# A Nanobody Against Protein SAMEA3545267_00532, Mutation by Mutation

The target is the putative regulatory protein SAMEA3545267_00532, from Bacteria; the sequence may be one domain of it.

Target sequence: MKLINIGYGNLISSERMISVVSPDAAPIKRMVQDAKDKGTLIDASCGRKTKAVIFTDSGYIVLSALQPETIANRANGKEENSDKIIERKNSDEE

The binder is a nanobody, numbered sequentially along the chain shown rather than by an antibody scheme.

Starting binder sequence: QVQLVETGGGLVQAGGSLRLSCAASGSTSNIIFIGWFRQAPGKEREFVATILPPLDRTYYADSVKGRFTISRDNGKNMVYLQMHSLKPEDTAIYYCAAMVLSELGYGYDFEYWGQGTQVTVSS

Folding the sequences together gives this model.
């Protein structure tokens, strides 16, 4: 089981994710509202603007304030761990 | 990279039934959603129904719930819209559309569209 951070310390199993999509398309917004009405929506955006909509194999829809690309990269296990380890050079008043 | 072809449109009397088919070809392994939209004269294009593989979870516009059923052929790139209890208000051009996985690894919008098929429901 591989867990990824989708913002604010919220973790999701990448193996249970079917797809990550932008919330911009009207059908996606309708699907989100339908999941909310049915009680199958998990809002992990924590009051921030939703930037990604995650469809899961259980029928739950998960909202994240992270960009869809960020979530996709973390799910693939590629650059996030390397970037976090390598970016120890946060040298400015970051 | 994805081509979509709709078939099955036509003229039908109110209360009748019609089945639309959508054949997808090309880079179909990247398809996330495939679904149906419609545009009536003088109106904006509106969502009708979509299906999300592999569990084939379906989503419908309120105006068609209980009357329309979307399905797909397992292992093939055929999607169907079975329409029952048709009303004159269902008269529109029906489009098949697909949202695909981008090079960045996520879906943005329904970017691939068929030419559309006319459905006319007479009273």
């Amino acid at each position: 089981m591989k867990l990824i951070n989708i913002g604010y310390g919220n973790l999701i199993s990448s193996e249970r994710m079917i797809s990550v999509v932008s919330p911009d398309a009207a059908p996606i917004k309708r699907m989100v509202q339908d999941a909310k009405d049915k009680g199958t929506l998990i809002d992990a955006s924590c009051g921030r603007k939703t930037k990604a909509v995650i469809f899961t194999d259980s029928g739950y829809i998960v909202l994240s304030a992270l960009q869809p690309e960020t979530i996709a990269n973390r799910a693939n296990g590629k650059e996030e761990n390397s970037d976090k380890i390598i970016e120890r050079k946060n040298s400015d008043e970051e | 990279q994805v081509q979509l072809v709709e078939t099955g449109g036509g003229l039908v009397q109110a209360g009748g039934s019609l089945r639309l088919s959508c054949a997808a070809s090309g880079s179909t392994s990247n398809i996330i959603f495939i679904g149906w939209f419609r545009q009536a004269p003088g109106k904006e294009r509106e969502f009708v129904a979509t299906i999300l593989p592999p569990l084939d979870r379906t989503y419908y516009a309120d105006s068609v719930k209980g009357r329309f059923t979307i399905s797909r052929d397992n292992g093939k790139n055929m999607v169907y819209l079975q329409m029952h209890s048709l009303k004159p208000e269902d008269t529109a051009i029906y489009y098949c559309a697909a949202m695909v996985l981008s090079e960045l690894g996520y879906g943005y919008d329904f970017e691939y569209w068929g030419q559309g098929t006319q459905v006319t429901v007479s009273s």

All structures and outcomes here come from computation, not from measurement.

## The site

The modelled site on the target is largely hydrophobic. Ile18, Val20, Val21, Pro27, Ile28, Met31, Phe55 and Pro68 offer greasy surface, while Ser19, Ser22, Arg30, Asp34 and Glu69 add polar or charged points.

All three binder loops take part. In CDR1, Ile32 and Phe33 face the hydrophobic patch. In CDR2, Leu52 meets target Phe55, and Tyr59 meets target Met31. In CDR3, Tyr106 and Tyr108 lie near the Ser22 and Glu69 side of the site, and the backbone of Gly107 hydrogen-bonds with the backbone of target Val20 and Ser22. Framework residues Phe37 and Phe47 rest against target Pro27.

Each trial changes the parent sequence, meaning the best design so far.

## Trial 1: F33P and P53T

Binder Phe33, in CDR1, contacts target Ile28, Met31 and Phe55. Pro53, in CDR2, makes only slight contact with target Ile18. What follows from changing both?

Result: The pair is predicted to be strongly damaging, and the parent sequence stays. The model no longer settles on a reliable placement, so there are no new contacts to read. A likely factor is that proline is smaller than phenylalanine and has no aromatic ring to cover the hydrophobic patch, though P53T was changed too.

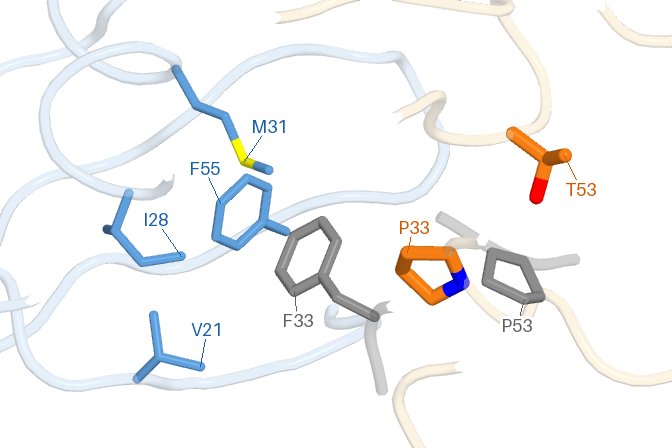
Close-up of F33P and P53T, old side chains gray and new ones orange, with target Val21, Ile28, Met31 and Phe55 in blue. The close-ups each come from a single predicted structure, whose polar contacts are dashed; only those that persist from model to model count as bonds in the text.

## Trial 2: R57K and Y108M

Arg57, in CDR2, sits against target Gly59. Tyr108, in CDR3, contacts target Ser22 and Asp24 and hydrogen-bonds to Asp24. How does the modelled interface respond to lysine and methionine here?

Result: The double mutant badly underperforms in silico, so neither mutation is kept. Again no dependable pose emerges. Methionine's side chain cannot replace tyrosine's hydrogen bond, which may contribute, but the two mutations are not separated.

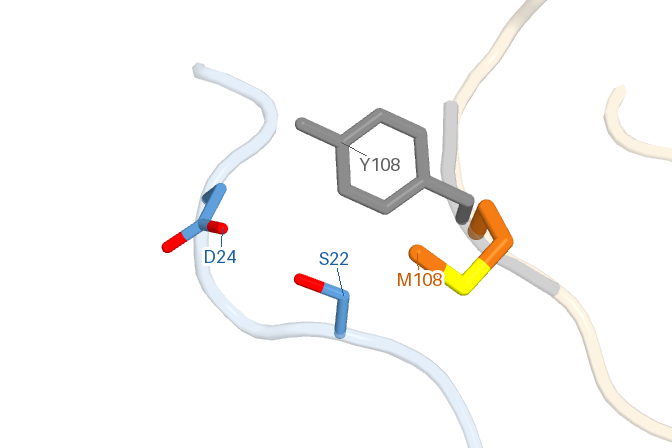
Close-up of Y108M, with target Ser22 and Asp24.

## Trial 3: L52Y and G107A

Leu52, in CDR2, touches target Phe55. Gly107, in CDR3, pairs through its backbone with target Val20 and Ser22. What do a larger aromatic residue and one extra methyl group do?

Result: The modelled interaction gets stronger, and both mutations enter the parent sequence. Tyr52 reaches target Met31 as well as Phe55, and Ala107 keeps both backbone hydrogen bonds. Elsewhere, contacts shift: Tyr59 gains target Asp34, for example, while Ile32 loses Val21. The broader reach of Tyr52 is a plausible reason, but the trial cannot divide the credit.

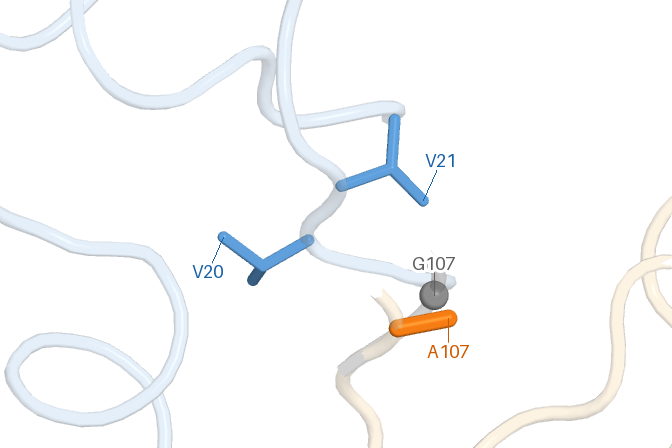
Close-up of G107A, with target Val20 and Val21.

## Trial 4: Y52S and Y108I

Tyr52 now covers target Met31 and Phe55, and Tyr108 rests on target Ser22 and Pro68. Can a small polar residue and an aliphatic one take over?

Result: This combination is disfavored by the calculation, and the parent sequence is unchanged. Ser52 has no lasting target contact, while Ile108 keeps Ser22 and Pro68. Binder Leu55 gains target Phe55, but Pro54 loses Ile18 and Tyr106 loses its hydrogen bond to Glu69. Serine is probably too small to cover what Tyr52 covered.

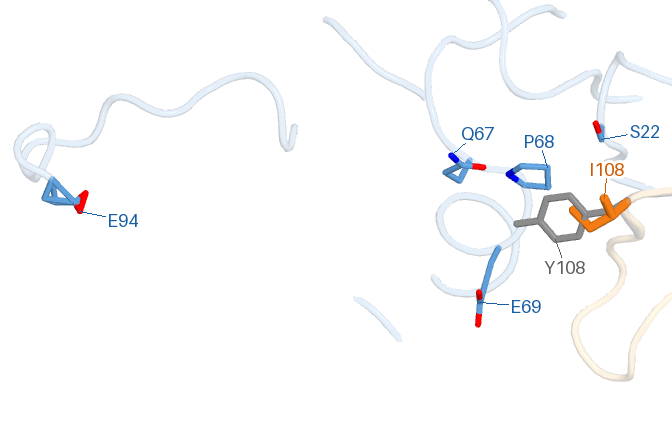
Close-up of Y108I, with target Ser22, Gln67, Pro68, Glu69 and Glu94.

## Trial 5: I32N and G105M

Ile32, in CDR1, packs against target Ser19. Gly105, in CDR3, forms a backbone hydrogen bond with target Val20. What changes with asparagine and methionine?

Result: The modelled interaction gets weaker, and both mutations are dropped. Asn32 hydrogen-bonds to Ser19 but no longer packs on it, and Met105 retains the backbone bond. Tyr59 loses target Asp34. Perhaps the new hydrogen bond does not repay the lost packing, though G105M could also be responsible.

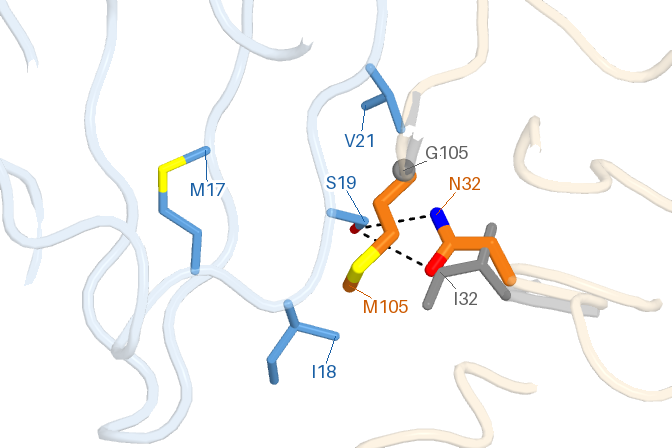
Close-up of G105M and I32N, with target Met17, Ile18, Ser19 and Val21.

## Trial 6: I32H and E111Q

Ile32 still packs against target Ser19, while Glu111, in CDR3, has no steady target contact. What is the effect of histidine and glutamine at these positions?

Result: The double mutant outperforms the parent sequence in silico, and both mutations carry forward. His32 packs on Ser19 and also hydrogen-bonds to it; Gln111 still touches nothing on the target. Histidine's mix of ring and polar groups may suit this spot, but E111Q was never tested apart from it.

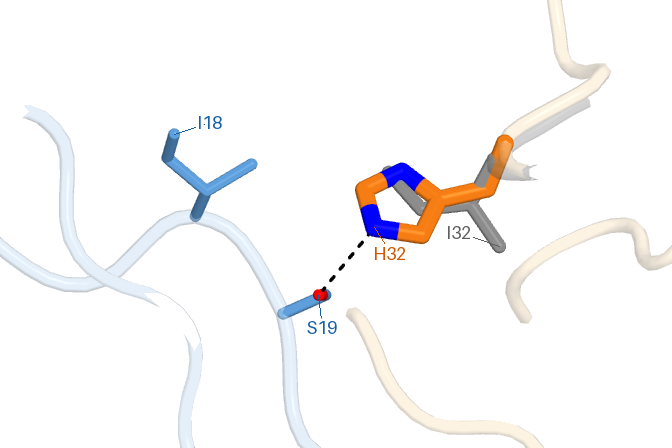
Close-up of I32H, with target Ile18 and Ser19.

## Trial 7: Y52I and Y59D

Tyr52 covers target Met31 and Phe55. Its CDR2 neighbor Tyr59 contacts target Arg30, Met31 and Asp34. What if one becomes aliphatic and the other acidic?

Result: The calculation strongly disfavors the pair, and the parent sequence stands. Ile52 keeps Met31 but loses Phe55; Asp59 keeps only Arg30. A hydrogen bond between binder Tyr108 and target Gln67 also disappears. Losing two broad aromatic side chains probably uncovers hydrophobic surface that an opposite charge near Arg30 does not make up for.

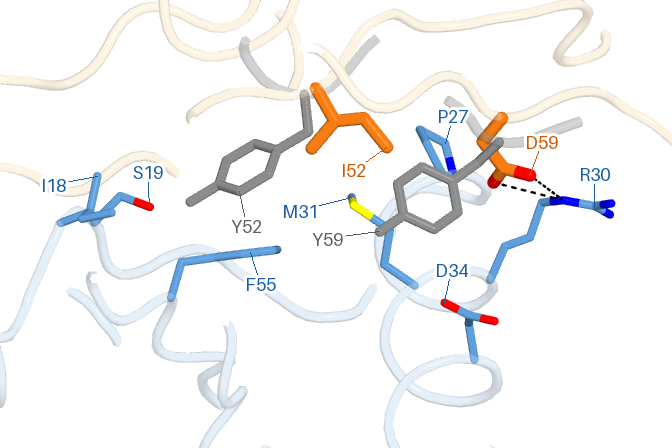
Close-up of Y59D and Y52I, with target Ile18, Ser19, Pro27, Arg30, Met31, Asp34 and Phe55.

## Trial 8: F33L

Phe33 contacts target Ile28, Met31 and Phe55. What does a smaller, non-aromatic but still hydrophobic side chain do there?

Result: The mutation is predicted to be advantageous, and Leu33 joins the parent sequence. It holds Ile28 and Met31 and adds Pro27, giving up Phe55. Neighboring His32 shifts from Ser19 to Val21 and Phe55. Leucine's smaller size may let both residues share the hydrophobic patch. As a single mutation, F33L accounts for the whole predicted gain.

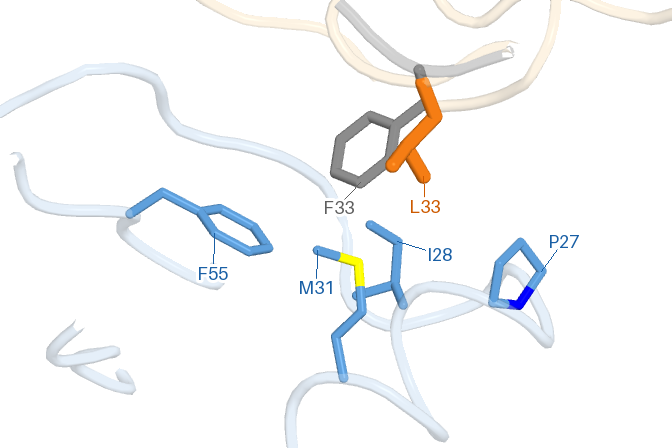
Close-up of F33L, with target Pro27, Ile28, Met31 and Phe55.

## Trial 9: Y108F and F110W

Tyr108 packs on target Ser22 and Pro68, and its side chain hydrogen-bonds to the backbone of Glu69. Phe110, also in CDR3, covers target Ala25 and Pro27. Does swapping one aromatic for another at each position matter?

Result: The pair underperforms in silico and is not adopted. Phe108 keeps its packing but, lacking a hydroxyl, loses the hydrogen bond. Trp110 gains a hydrogen bond to the backbone of Ala26 but loses its packing on Ala25 and Pro27. Leu33 loses Pro27 and Ile28, and Phe37 loses Pro27.

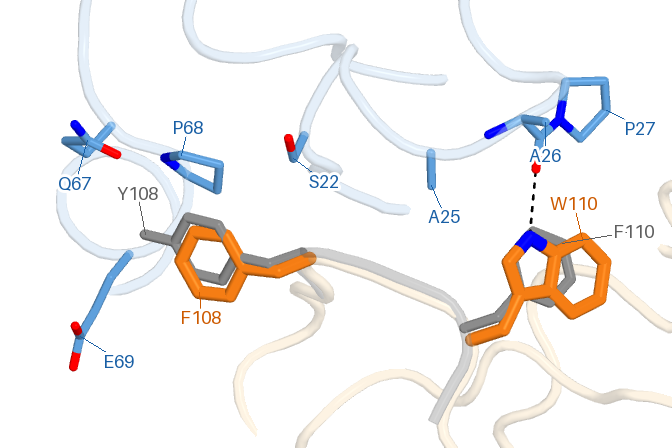
Close-up of Y108F and F110W, with target Ser22, Ala25, Ala26, Pro27, Gln67, Pro68 and Glu69.

## Trial 10: L55V and Y108E

Leu55, in CDR2, only grazes target Asp57 and Gly59. Tyr108 has the packing and hydrogen bond described in the previous trial. What happens with valine and glutamate?

Result: The modelled interaction weakens, leaving the parent sequence as it was. Val55 has no steady contact, and Glu108 merely brushes Ser22. An acidic side chain near target Glu69 is a likely handicap, but L55V was changed as well.

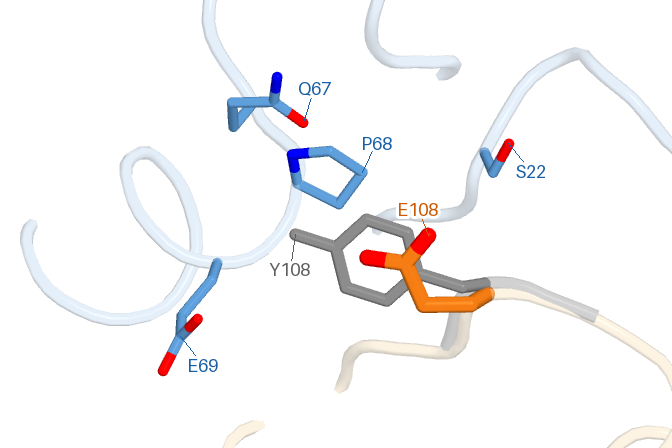
Close-up of Y108E in the pair with L55V, with target Ser22, Gln67, Pro68 and Glu69.

## Trial 11: Y52D and Y106F

Tyr52 covers target Met31 and Phe55. Tyr106, in CDR3, packs on target Val20, Pro68, Glu69 and Ala72 and hydrogen-bonds to Glu69. What do these replacements do?

Result: Together they are predicted to be severely damaging, and neither is retained. Asp52 makes no steady contact. Phe106 keeps all the packing but not the hydrogen bond. Binder Lys65 also comes near target Arg30, a like charge, and His32, Leu33 and Pro54 each lose a contact. A small charged residue is probably a poor cover for Met31 and Phe55.

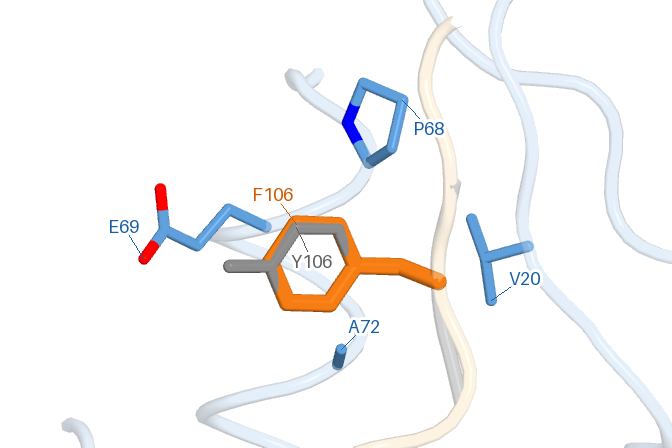
Close-up of Y106F, with target Val20, Pro68, Glu69 and Ala72.

## Trial 12: L101A and Y106G

Leu101, in CDR3, packs on target Ser19, and Tyr106 has the contacts just described. What if both side chains are cut back?

Result: The calculation comes down heavily against the pair, and the parent sequence holds. No trustworthy pose is found. Glycine has no side chain with which to replace tyrosine's packing or hydrogen bond, a probable but unisolated cause.

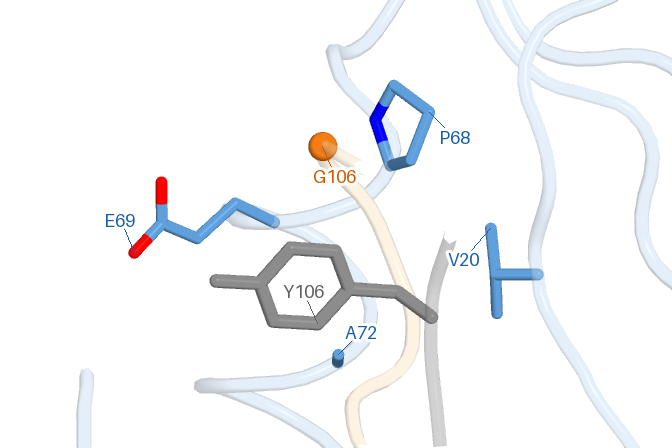
Close-up of Y106G, the variant laid onto the earlier design's pose, with target Val20, Pro68, Glu69 and Ala72.

## Trial 13: Y108E

Tyr108 packs on target Ser22 and Pro68 and hydrogen-bonds to the backbone of Glu69. What does glutamate do here on its own?

Result: The mutation is disfavored by the calculation, so Tyr108 remains. Glu108 only skims Ser22, and Thr50 loses target Pro27. With no other mutation present, the predicted loss belongs to Y108E. Lost aromatic packing and a negative charge near acidic Glu69 are the likely reasons.

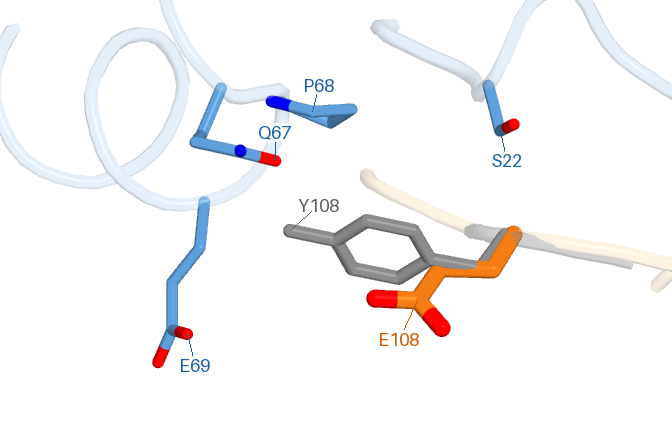
Close-up of Y108E as a single mutation, with target Ser22, Gln67, Pro68 and Glu69.

## Trial 14: Y106M and A107V

Tyr106 packs on target Val20, Pro68, Glu69 and Ala72 and hydrogen-bonds to Glu69. Ala107 forms backbone hydrogen bonds with Val20 and Ser22. How do two other hydrophobic residues perform?

Result: The double mutant falls far behind in silico, and the parent sequence is kept. Met106 loses Val20 and the hydrogen bond. Val107 keeps the backbone bonds and adds Val21, yet Met99, Leu104 and Phe110 each lose a contact. Methionine's lack of a hydroxyl may matter, but the bulkier Val107 could share the blame.

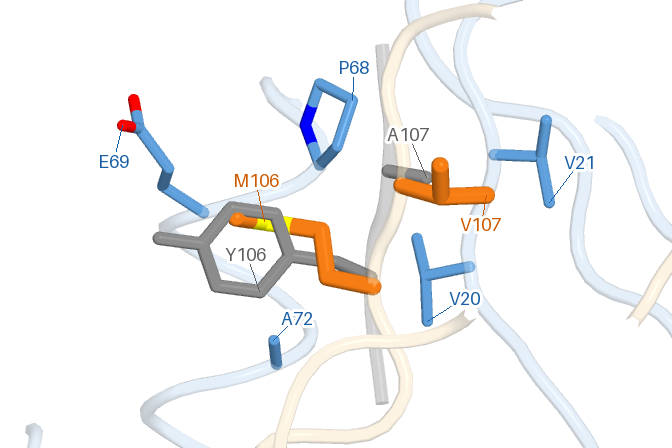
Close-up of Y106M and A107V, with target Val20, Val21, Pro68, Glu69 and Ala72.

## Trial 15: L33M and D109N

Leu33 packs on target Pro27, Ile28 and Met31, while Asp109, in CDR3, only grazes Ala25. Is methionine interchangeable with leucine, and asparagine with aspartate?

Result: The modelled interaction becomes weaker, and neither mutation is taken up. Met33 loses Pro27, and His32 returns to Ser19, leaving Val21 and Phe55. Asn109 touches Ala25 as lightly as before. The lost hydrophobic contacts may explain the result, though the mutations are not separated.

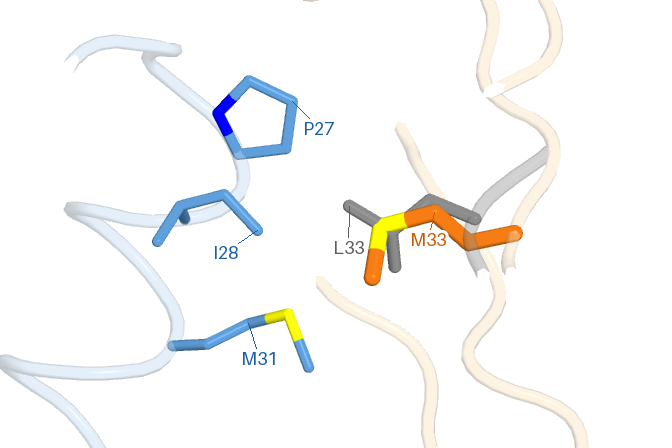
Close-up of L33M, with target Pro27, Ile28 and Met31.

## Trial 16: L33F and L104G

Leu33 has the same three contacts. Leu104, in CDR3, packs on target Asn76 and Lys78, and its backbone hydrogen-bonds to Asn76. What follows from restoring phenylalanine and removing the leucine side chain?

Result: The pair is predicted to be highly damaging, and the parent sequence stays. Phe33 regains Phe55 but loses Pro27, and His32 again leaves Val21 and Phe55 for Ser19. Gly104 keeps the backbone bond but loses its packing. That lost side chain probably adds to the cost of L33F.

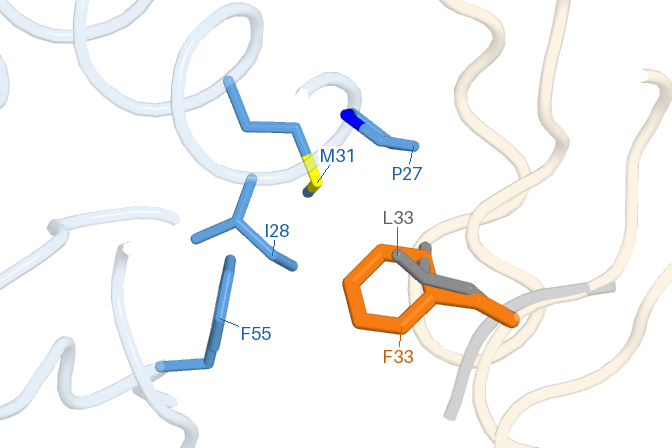
Close-up of L33F, with target Pro27, Ile28, Met31 and Phe55.

## The final design

The best design is the parent sequence left by trial 8. It carries I32H, F33L, L52Y, G107A and E111Q, and is predicted to bind far better than the starting nanobody.

Final binder sequence: QVQLVETGGGLVQAGGSLRLSCAASGSTSNIHLIGWFRQAPGKEREFVATIYPPLDRTYYADSVKGRFTISRDNGKNMVYLQMHSLKPEDTAIYYCAAMVLSELGYAYDFQYWGQGTQVTVSS

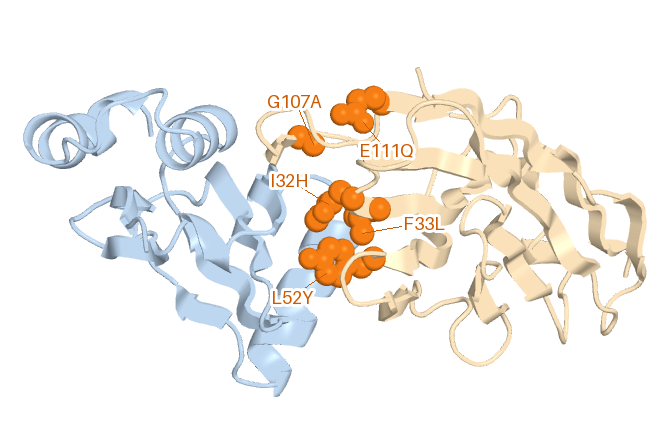
The whole final complex, target pale blue and binder pale orange, with the side chains that differ from the start shown as orange spheres.

## What this target wants from a binder

For the patch around target Pro27, Ile28 and Met31, the predictions favor leucine at position 33. Phenylalanine is less favored in the direct comparison; proline and methionine also fared worse, each with a partner mutation.

At position 52, they favor a broad aromatic such as tyrosine over target Met31 and Phe55. Serine, isoleucine and aspartate all appeared in weaker designs, though never alone. Tyr59 also seems worth keeping, with the same caution.

Near target Glu69, tyrosine at 106 and 108 offers both packing and hydrogen bonding. Glutamate at 108 is disfavored on its own; the other replacements at these two positions were tested only in pairs, all of them unfavorable.

At position 32, histidine is favored over isoleucine, subject to its pairing with E111Q, whereas asparagine appeared in a weaker pair. Small residues at 105 and 107 accompany the backbone hydrogen bonds in the best design, but larger ones kept those bonds too, so their cost is unresolved.

Overall, the predictions favor well-fitted hydrophobic cover with tyrosines at the polar edge, and advise against small or acidic replacements where those tyrosines sit.